Antibody swaps against a bacterial response receiver

One arginine stands out on the target, a bacterial response receiver: both chains of the starting antibody Fv converge on it, with aromatic rings, a hydrogen bond and a salt bridge. All structures and binding outcomes here come from computation, not measurement.

Target sequence: MERETILIIDEAGFSRVCSAILEAEGYRAETIPHESLESRTVCNDGVGLVIASYPYGSCFFEDICRFSLPIIVLTDHISKDLLSALEGFENSICMIKPLDYKKFTSVVRQMMTGTYAGQGGYSIV

Starting antibody: VH: QVQLVQSGAEVKKPGSSVKVSCKASGGTLNSPTVSWVRQAPGQGLEYLGWINIKPGKKKYNEKFKGRVTITADKSTSTAYMELSSLRSEDTAVYYCARPAPPRPGGYSPFGYWGQGTMVTVSS VL: DVVMTQSPLSLPVTLGQPASISCRSSQSLQFLRDSHVLYWFQQRPGQSPRRLIYKASTRSSGVPDRFSGSGSGTDFTLKISRVEAEDVGVYYCMQLGRSPDTFGQGTKLEIK

Predicted structure:
Amino acid sequence: MERETILIIDEAGFSRVCSAILEAEGYRAETIPHESLESRTVCNDGVGLVIASYPYGSCFFEDICRFSLPIIVLTDHISKDLLSALEGFENSICMIKPLDYKKFTSVVRQMMTGTYAGQGGYSIV
Amino acid sequence: QVQLVQSGAEVKKPGSSVKVSCKASGGTLNSPTVSWVRQAPGQGLEYLGWINIKPGKKKYNEKFKGRVTITADKSTSTAYMELSSLRSEDTAVYYCARPAPPRPGGYSPFGYWGQGTMVTVSS
Amino acid sequence: DVVMTQSPLSLPVTLGQPASISCRSSQSLQFLRDSHVLYWFQQRPGQSPRRLIYKASTRSSGVPDRFSGSGSGTDFTLKISRVEAEDVGVYYCMQLGRSPDTFGQGTKLEIK
């Protein structure tokens, strides 16, 4: 069984930390190249999970929805605009920074194995 | 085995509208997204837009914005594409397509195609 | 829009011989380090399109191994190692990594 990639869409510093944590757990993690942010190039081929910050990564939310990609949305705080964006996904998890990294890796594991069963809409954990 | 069944052929006058349906049956679909493509006689394929049936999120090719409306009925797993203000150059076969999984957690679009719906626009 | 240019547009081939179809994109289709948002479709006469290749080089389920895809960046190729009668039809490349999705013009494969 080939592992699928976790795609991280956040500023460079956090993306490096997040990638290191996920790779220590045995996941393949990649970030969007800076030059690709303007092209809005996101595709589902080989991507098993997206971890995207709001609002930094929100320009990709349309493609994430189109391809039905599992997503964790990271935010500094809850806002009405964020809640409206979350309703655009069929199943999503929202987590508030700063992250509890044990909880974070647990959620990632559940989403990557398909054991986290959403019922439509979003969950804030 | 998943099948996408589209509504039957239609003949329309210029200026009218057409609504084509696309219903999935037989098997389990892993993604609720439906894409629409058309093909004029003797010509290539042209993308129209998509809808994710579950949240209702959609996007249109800008070339058709204002004339194309894509909708869905979640309870019947049916997507619809409506094209208004029809012109003779809209004569084409209209296809729906849905993702087929290469793997769980990621879906490759255009894996399943409907049989096509011929729409003829003539006076 | 990303322009997809196929070559040749008409491809007469003798049964049992190889065939090669080129597709060039106006922008890089690289998504991640080793993945590309490039697809190949086959449309037999009177039928709906059928996906042959996704991610530039991965065959869809049920596609014979005589079909192969290769290429990177902006230059891509579909090859058929030994053309069979049922391979007659029109072949399209497509990209979907940049909105809107765009297709090549098509390559009509015919048996001589």

Antibody residues carry H: or L: for the heavy or light chain, and target residues have no prefix. Numbering is sequential along each chain. Each variant is built on the incumbent, the best design so far.

1. L:Tyr39 hydrogen-bonds to Asp45, and L:Leu96 rests against Phe67. How does a variant with asparagine and isoleucine in their respective places stack up against the starting design? Roughly level in predicted binding, so the start stays. Isoleucine keeps the Phe67 contact while asparagine lets go of Asp45, suggesting that this hydrogen bond is dispensable here.

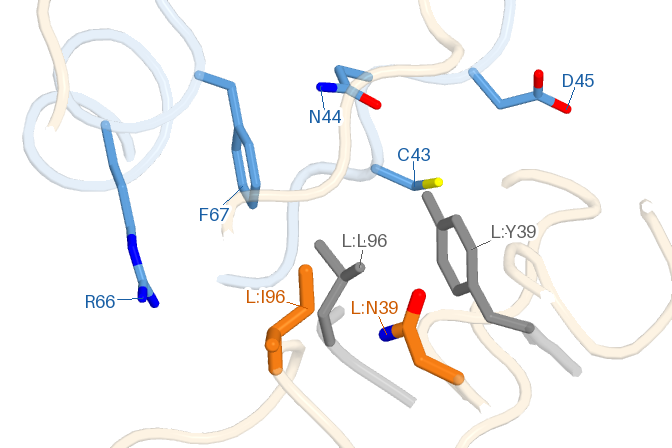
Asparagine in place of L:Tyr39 and isoleucine in place of L:Leu96 near Asp45 and Phe67, with old side chains gray, new ones orange and target residues blue. Throughout, dashed lines are the polar contacts of just the one model drawn; the text counts only contacts that most of the models share.

2. L:Arg98 grazes Ser39 and Thr41, and L:Asp101 forms a salt bridge with Arg66. Are threonine and glutamine in their respective places deleterious? No, they are predicted to be neutral, and the incumbent stays. Threonine remains peripheral, and glutamine's hydrogen bond to Arg66 may stand in for the salt bridge.

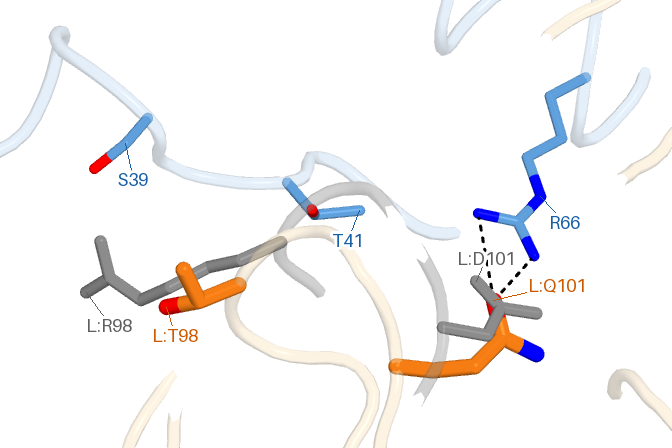
Threonine in place of L:Arg98 and glutamine in place of L:Asp101, near Ser39, Thr41 and Arg66.

3. Neither L:Ser35 nor L:Val37 has a lasting target contact. Before threonine and serine in their respective places go on the order sheet, do they hurt? No, they help predicted binding, and this becomes the incumbent. Threonine lies against Asp45, and serine brushes Cys43 and Asp45. Small polar groups plausibly suit this acidic spot, though neither swap is tested alone.

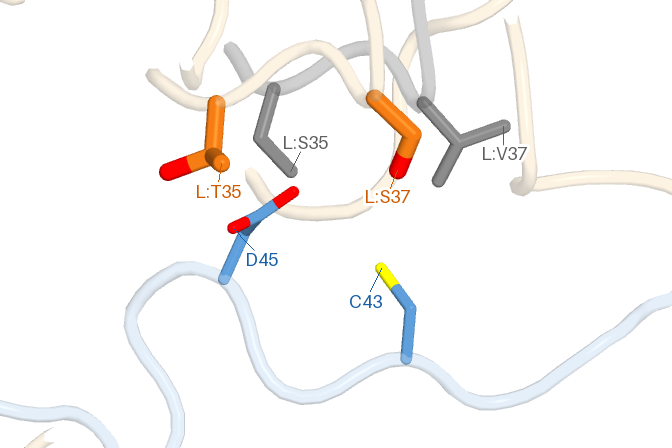
Threonine in place of L:Ser35 and serine in place of L:Val37, near Cys43 and Asp45.

4. How does histidine in place of L:Tyr39, which bonds to Asp45, rate together with asparagine in place of L:Asp101, the partner of Arg66? The pair hurts predicted binding badly and is dropped. No reliable bound structure emerges, so contacts cannot explain the loss.

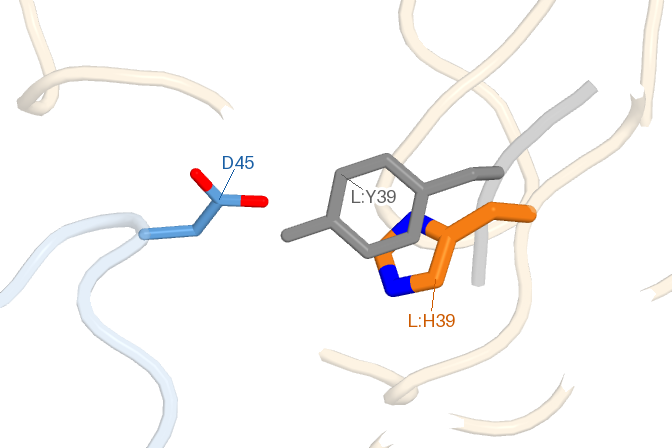
Histidine in place of L:Tyr39, with Asp45.

5. H:Trp50 lies against Glu62 and Arg66, while L:Arg33 sits near Arg28 and grips Glu30, partly through a salt bridge. Do glutamine and lysine in their respective places give better affinity? No, predicted affinity is far poorer, and the incumbent stays. The complex cannot be modelled with confidence. Losing the broad tryptophan ring is a plausible cause, since lysine preserves the charge at the other position.

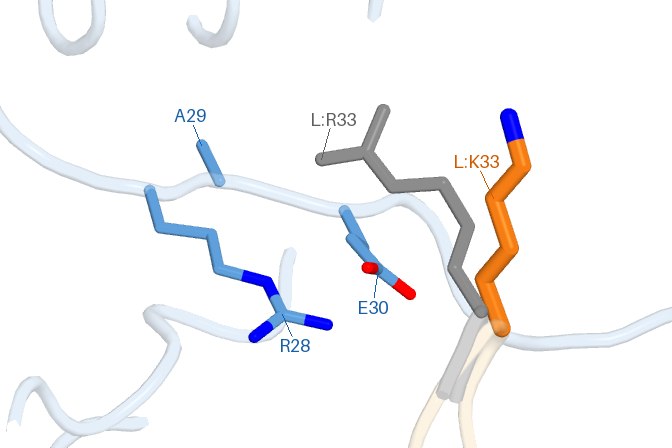
Lysine in place of L:Arg33, with Arg28, Ala29 and Glu30.

6. L:Leu96 touches Cys43 and Phe67, and L:Gly97 bonds backbone to backbone with Thr41. How does a variant with phenylalanine and leucine in their respective places stack up? Far behind the incumbent in predicted binding, so it is set aside. Phenylalanine meets Val42, Arg66 and Phe67, and the backbone bond moves to Val42. The larger ring may push the loop out of position.

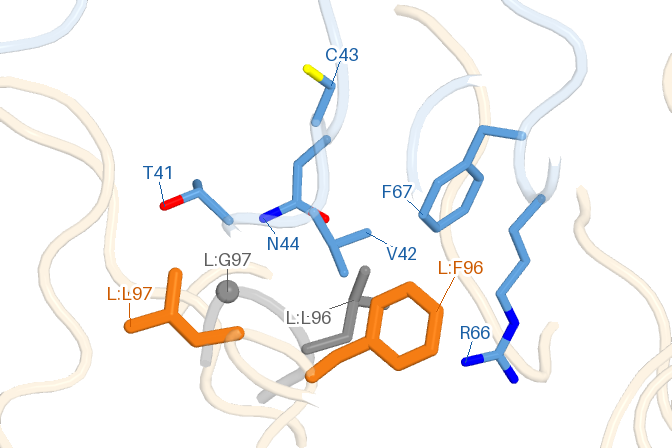
Phenylalanine in place of L:Leu96 and leucine in place of L:Gly97, near Thr41, Val42 and Phe67.

7. H:Pro102 makes no consistent contact, and H:Gly106 only skims Glu4. Are threonine and isoleucine in their respective places deleterious? No, they are predicted to be advantageous, and both carry forward. Threonine stays off the target, but isoleucine settles on Gly48 and Pro70, and neighbouring H:Tyr107 gains Ser68. The benefit probably comes from reaching a surface that glycine cannot.

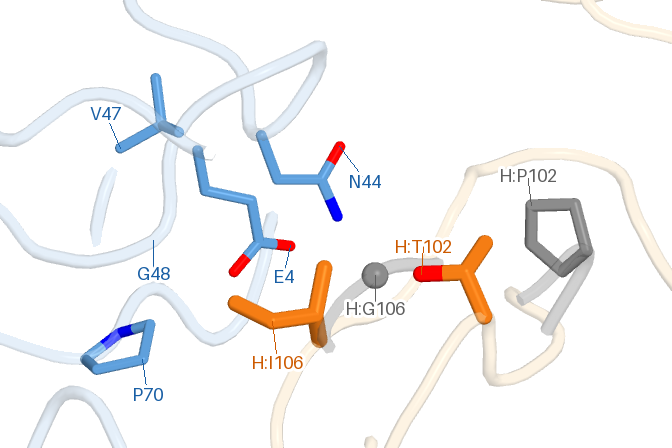
Threonine in place of H:Pro102 and isoleucine in place of H:Gly106, with Glu4, Gly48 and Pro70.

8. L:Phe31 covers Val42, Cys43 and Val47, while L:Gly97 holds the Thr41 backbone. Before anyone orders histidine and leucine in their respective places, does binding suffer? No, it is predicted to improve, making this the incumbent. Histidine hydrogen-bonds to Arg40 and the backbones of Cys43 and Asp45. Leucine keeps the backbone bond and leans on Thr41, and L:Ser37 now bonds to Asp45. Histidine likely satisfies polar groups that phenylalanine cannot, though leucine may contribute too.

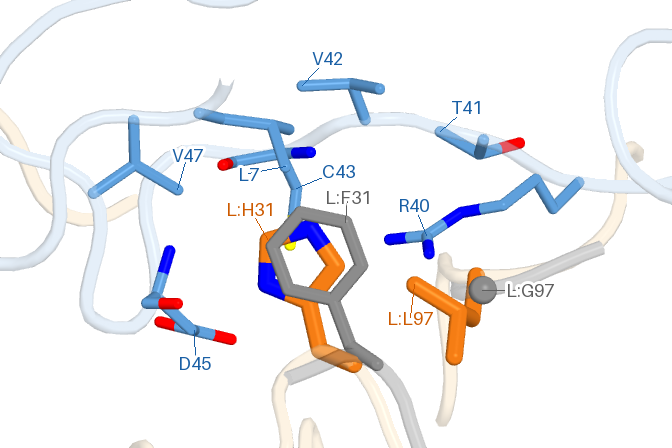
Histidine in place of L:Phe31 and leucine in place of L:Gly97, near Arg40, Thr41, Cys43 and Asp45.

9. L:Arg33 bonds to Ala29 and Glu30, and L:Asp34 pairs with Arg28. How do lysine and glutamate in their respective places rate? Neutral, by prediction, so neither is kept. The Ala29 bond goes, but the Glu30 contacts and Arg28 salt bridge survive, as might be expected of swaps that preserve charge.

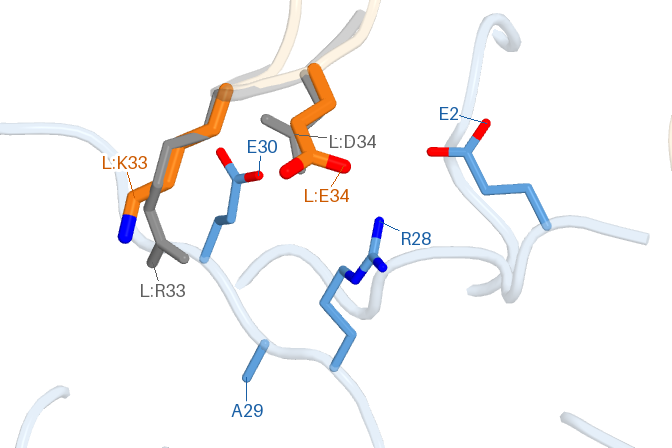
Lysine in place of L:Arg33 and glutamate in place of L:Asp34, near Arg28 and Glu30.

10. Does threonine in place of H:Ser31, which bonds to Ser68, improve affinity together with asparagine in place of L:Asp34, the partner of Arg28? No, computed affinity is about equal, and the incumbent stays. Both the hydrogen bond and the salt bridge disappear, suggesting that neither contributes much.

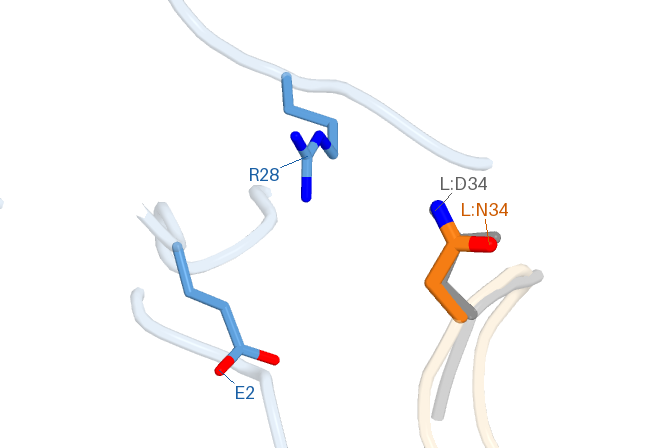
Asparagine in place of L:Asp34, with Glu2 and Arg28.

11. L:His31 bonds to Arg40, Cys43 and Asp45, and L:Ser37 to Asp45. How does a variant with phenylalanine and alanine in their respective places stack up? Behind the incumbent in predicted binding, so it is dropped. Phenylalanine keeps a backbone bond to Arg40 and covers Val42, Cys43 and Val47, while alanine hardly reaches the target. Nonpolar contact apparently cannot repay the lost side-chain hydrogen bonds.

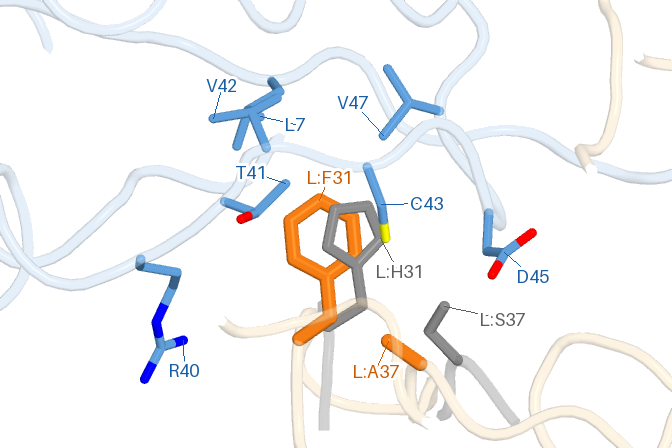
Phenylalanine in place of L:His31 and alanine in place of L:Ser37, near Arg40, Cys43 and Asp45.

12. H:Ser31 bonds to Ser68, and L:Thr35 rests on Asp45. Are alanine and isoleucine in their respective places deleterious? No, they are modelled as neutral, and the incumbent stands. Alanine gives up the bond, while isoleucine touches Asp45 and Gly46. The light-chain position seems able to do its job without a hydroxyl.

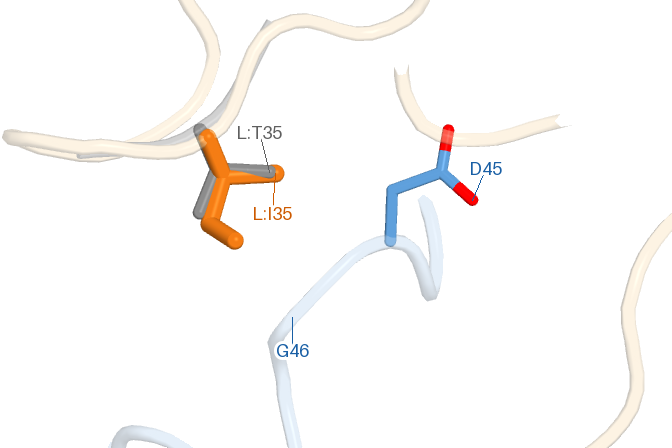
Isoleucine in place of L:Thr35, near Asp45 and Gly46.

13. H:Thr33 touches Arg66 and bonds to its backbone, while H:Ile106 covers Gly48 and Pro70. Before phenylalanine in place of each is ordered, does it hurt? Yes, predicted binding suffers greatly, and both swaps are discarded. The rings touch the same partners, but the Arg66 backbone bond is lost, as is the bond from H:Asn52 to Glu90. Crowding beside Arg66 is a likely cause, although either ring could be responsible.

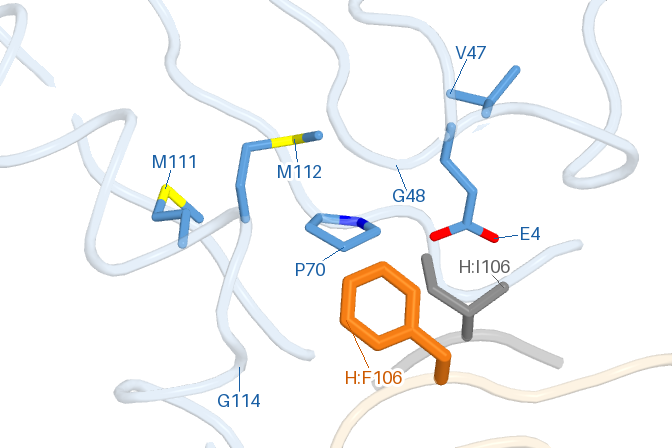
Phenylalanine in place of H:Ile106, near Gly48 and Pro70.

14. H:Ile106 sits on Gly48 and Pro70, and L:Leu32 nestles among Thr5, Glu30, Gly46 and Val47. How does asparagine in place of each rate? Neutral for predicted binding, so the incumbent remains. H:Asn106 still touches Pro70 and bonds to Glu4, Asn44 and the Val47 backbone, while L:Asn32 bonds to the Gly46 backbone. New hydrogen bonds appear to offset the reduced packing.

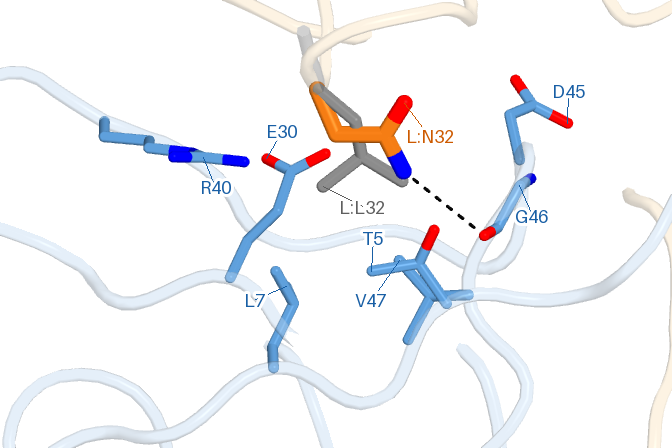
Asparagine in place of L:Leu32, near Thr5, Glu30, Gly46 and Val47.

15. H:Phe110 just reaches Arg66, and L:Lys55 lies against Asp45. Do tryptophan and isoleucine in their respective places give better affinity? No, predicted affinity is poorer, and neither is kept. Their own contacts look similar, but L:Ser37 and L:Leu97 lose packing on Asp45 and Thr41. Removing a positive charge beside Asp45 may be costly, or the larger ring may disturb the loops.

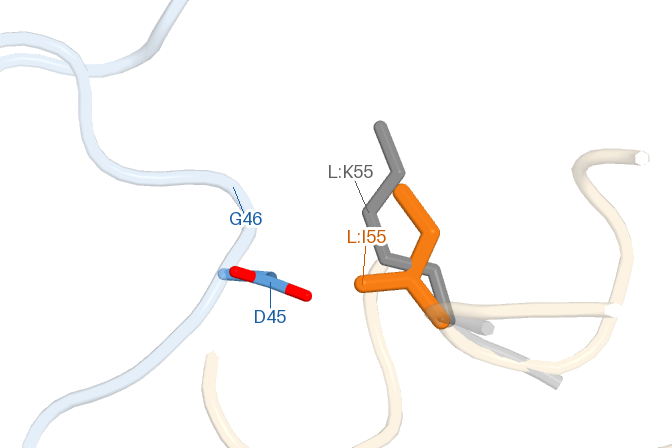
Isoleucine in place of L:Lys55, near Asp45 and Gly46.

16. L:Ser37 bonds to Asp45, and L:Asp101 pairs with Arg66. How does a variant with lysine and asparagine in their respective places stack up? Far behind in predicted binding, so the incumbent holds. Lysine gains a salt bridge to Asp45, but L:His31 loses its bond there, and asparagine offers Arg66 only a hydrogen bond. Lysine may crowd the site. Asparagine, shared with variant 4, is also suspect, perhaps because it has neither aspartate's charge nor glutamine's reach.

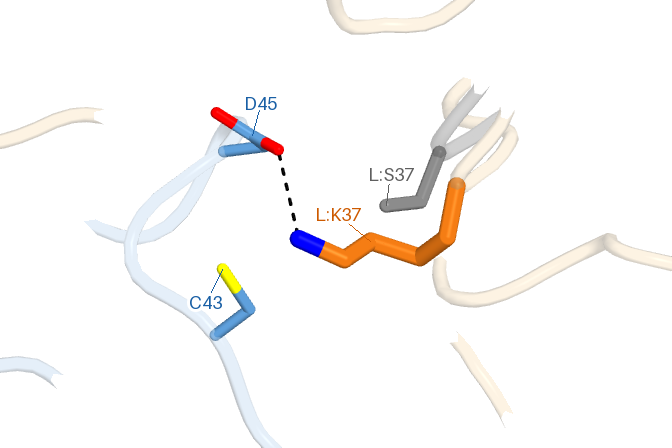
Lysine in place of L:Ser37, near Cys43 and Asp45.

17. H:Ile106 covers Gly48 and Pro70, and L:His31 bonds to Arg40, Cys43 and Asp45. Are glycine and phenylalanine in their respective places deleterious? Yes, they are predicted to weaken binding and are dropped. Glycine loses hold of the target, and phenylalanine trades hydrogen bonds for nonpolar contact. With H:Thr102 and L:Leu97 still present, this suggests that the isoleucine, the histidine or both matter in their own right.

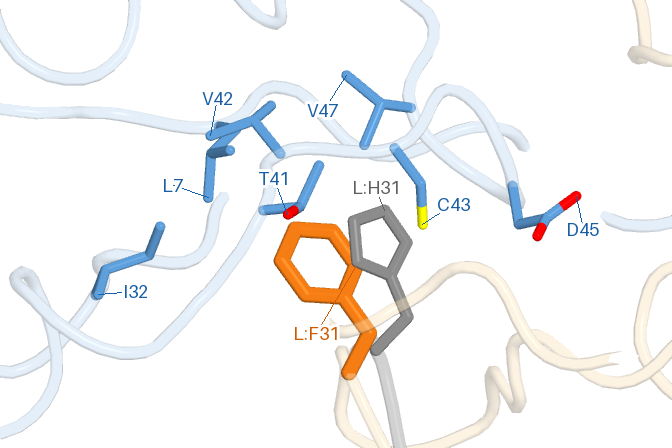
Phenylalanine in place of L:His31, near Val42, Cys43 and Val47.

The best design overall is variant 8, which has a confidently modelled interface and far better predicted binding than the start. It carries H:Thr102, H:Ile106, L:His31, L:Thr35, L:Ser37 and L:Leu97.

Final antibody: VH: QVQLVQSGAEVKKPGSSVKVSCKASGGTLNSPTVSWVRQAPGQGLEYLGWINIKPGKKKYNEKFKGRVTITADKSTSTAYMELSSLRSEDTAVYYCARPAPTRPGIYSPFGYWGQGTMVTVSS VL: DVVMTQSPLSLPVTLGQPASISCRSSQSLQHLRDTHSLYWFQQRPGQSPRRLIYKASTRSSGVPDRFSGSGSGTDFTLKISRVEAEDVGVYYCMQLLRSPDTFGQGTKLEIK

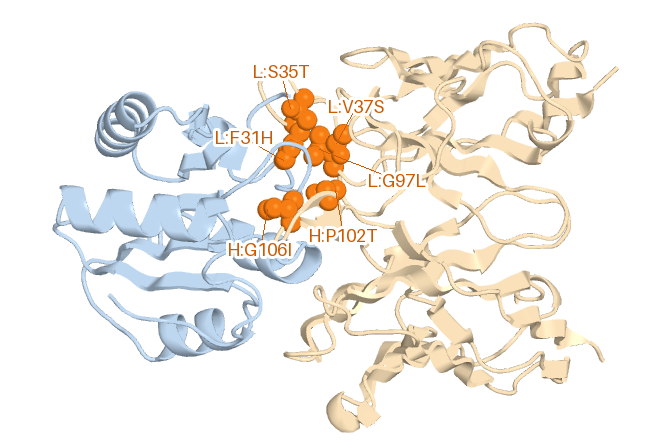
The whole final complex, with the target pale blue, the binder pale orange and side chains that differ from the start as orange spheres.

What does this target want from a binder? Around Arg66, the predictions favor the broad ring of H:Trp50, the small hydrogen-bonding H:Thr33 and aspartate or glutamine at L:101, with a medium-sized aliphatic residue at L:96 against Phe67. Along Arg40 to Asp45, they favor polar partners in L:His31 and L:Ser37, supported by packing from L:Thr35, L:Lys55 and L:Leu97. At H:106, they favor a side chain that reaches Pro70, whether isoleucine or asparagine.

Because the swaps come in pairs, individual blame remains an inference. Still, the predictions argue against bulkier rings beside Arg66 and Phe67, removing H:Trp50, asparagine at L:101, and stripping polar groups from around Asp45 or crowding it. The bond from H:Ser31 to Ser68 and the salt bridge to Arg28 appear optional.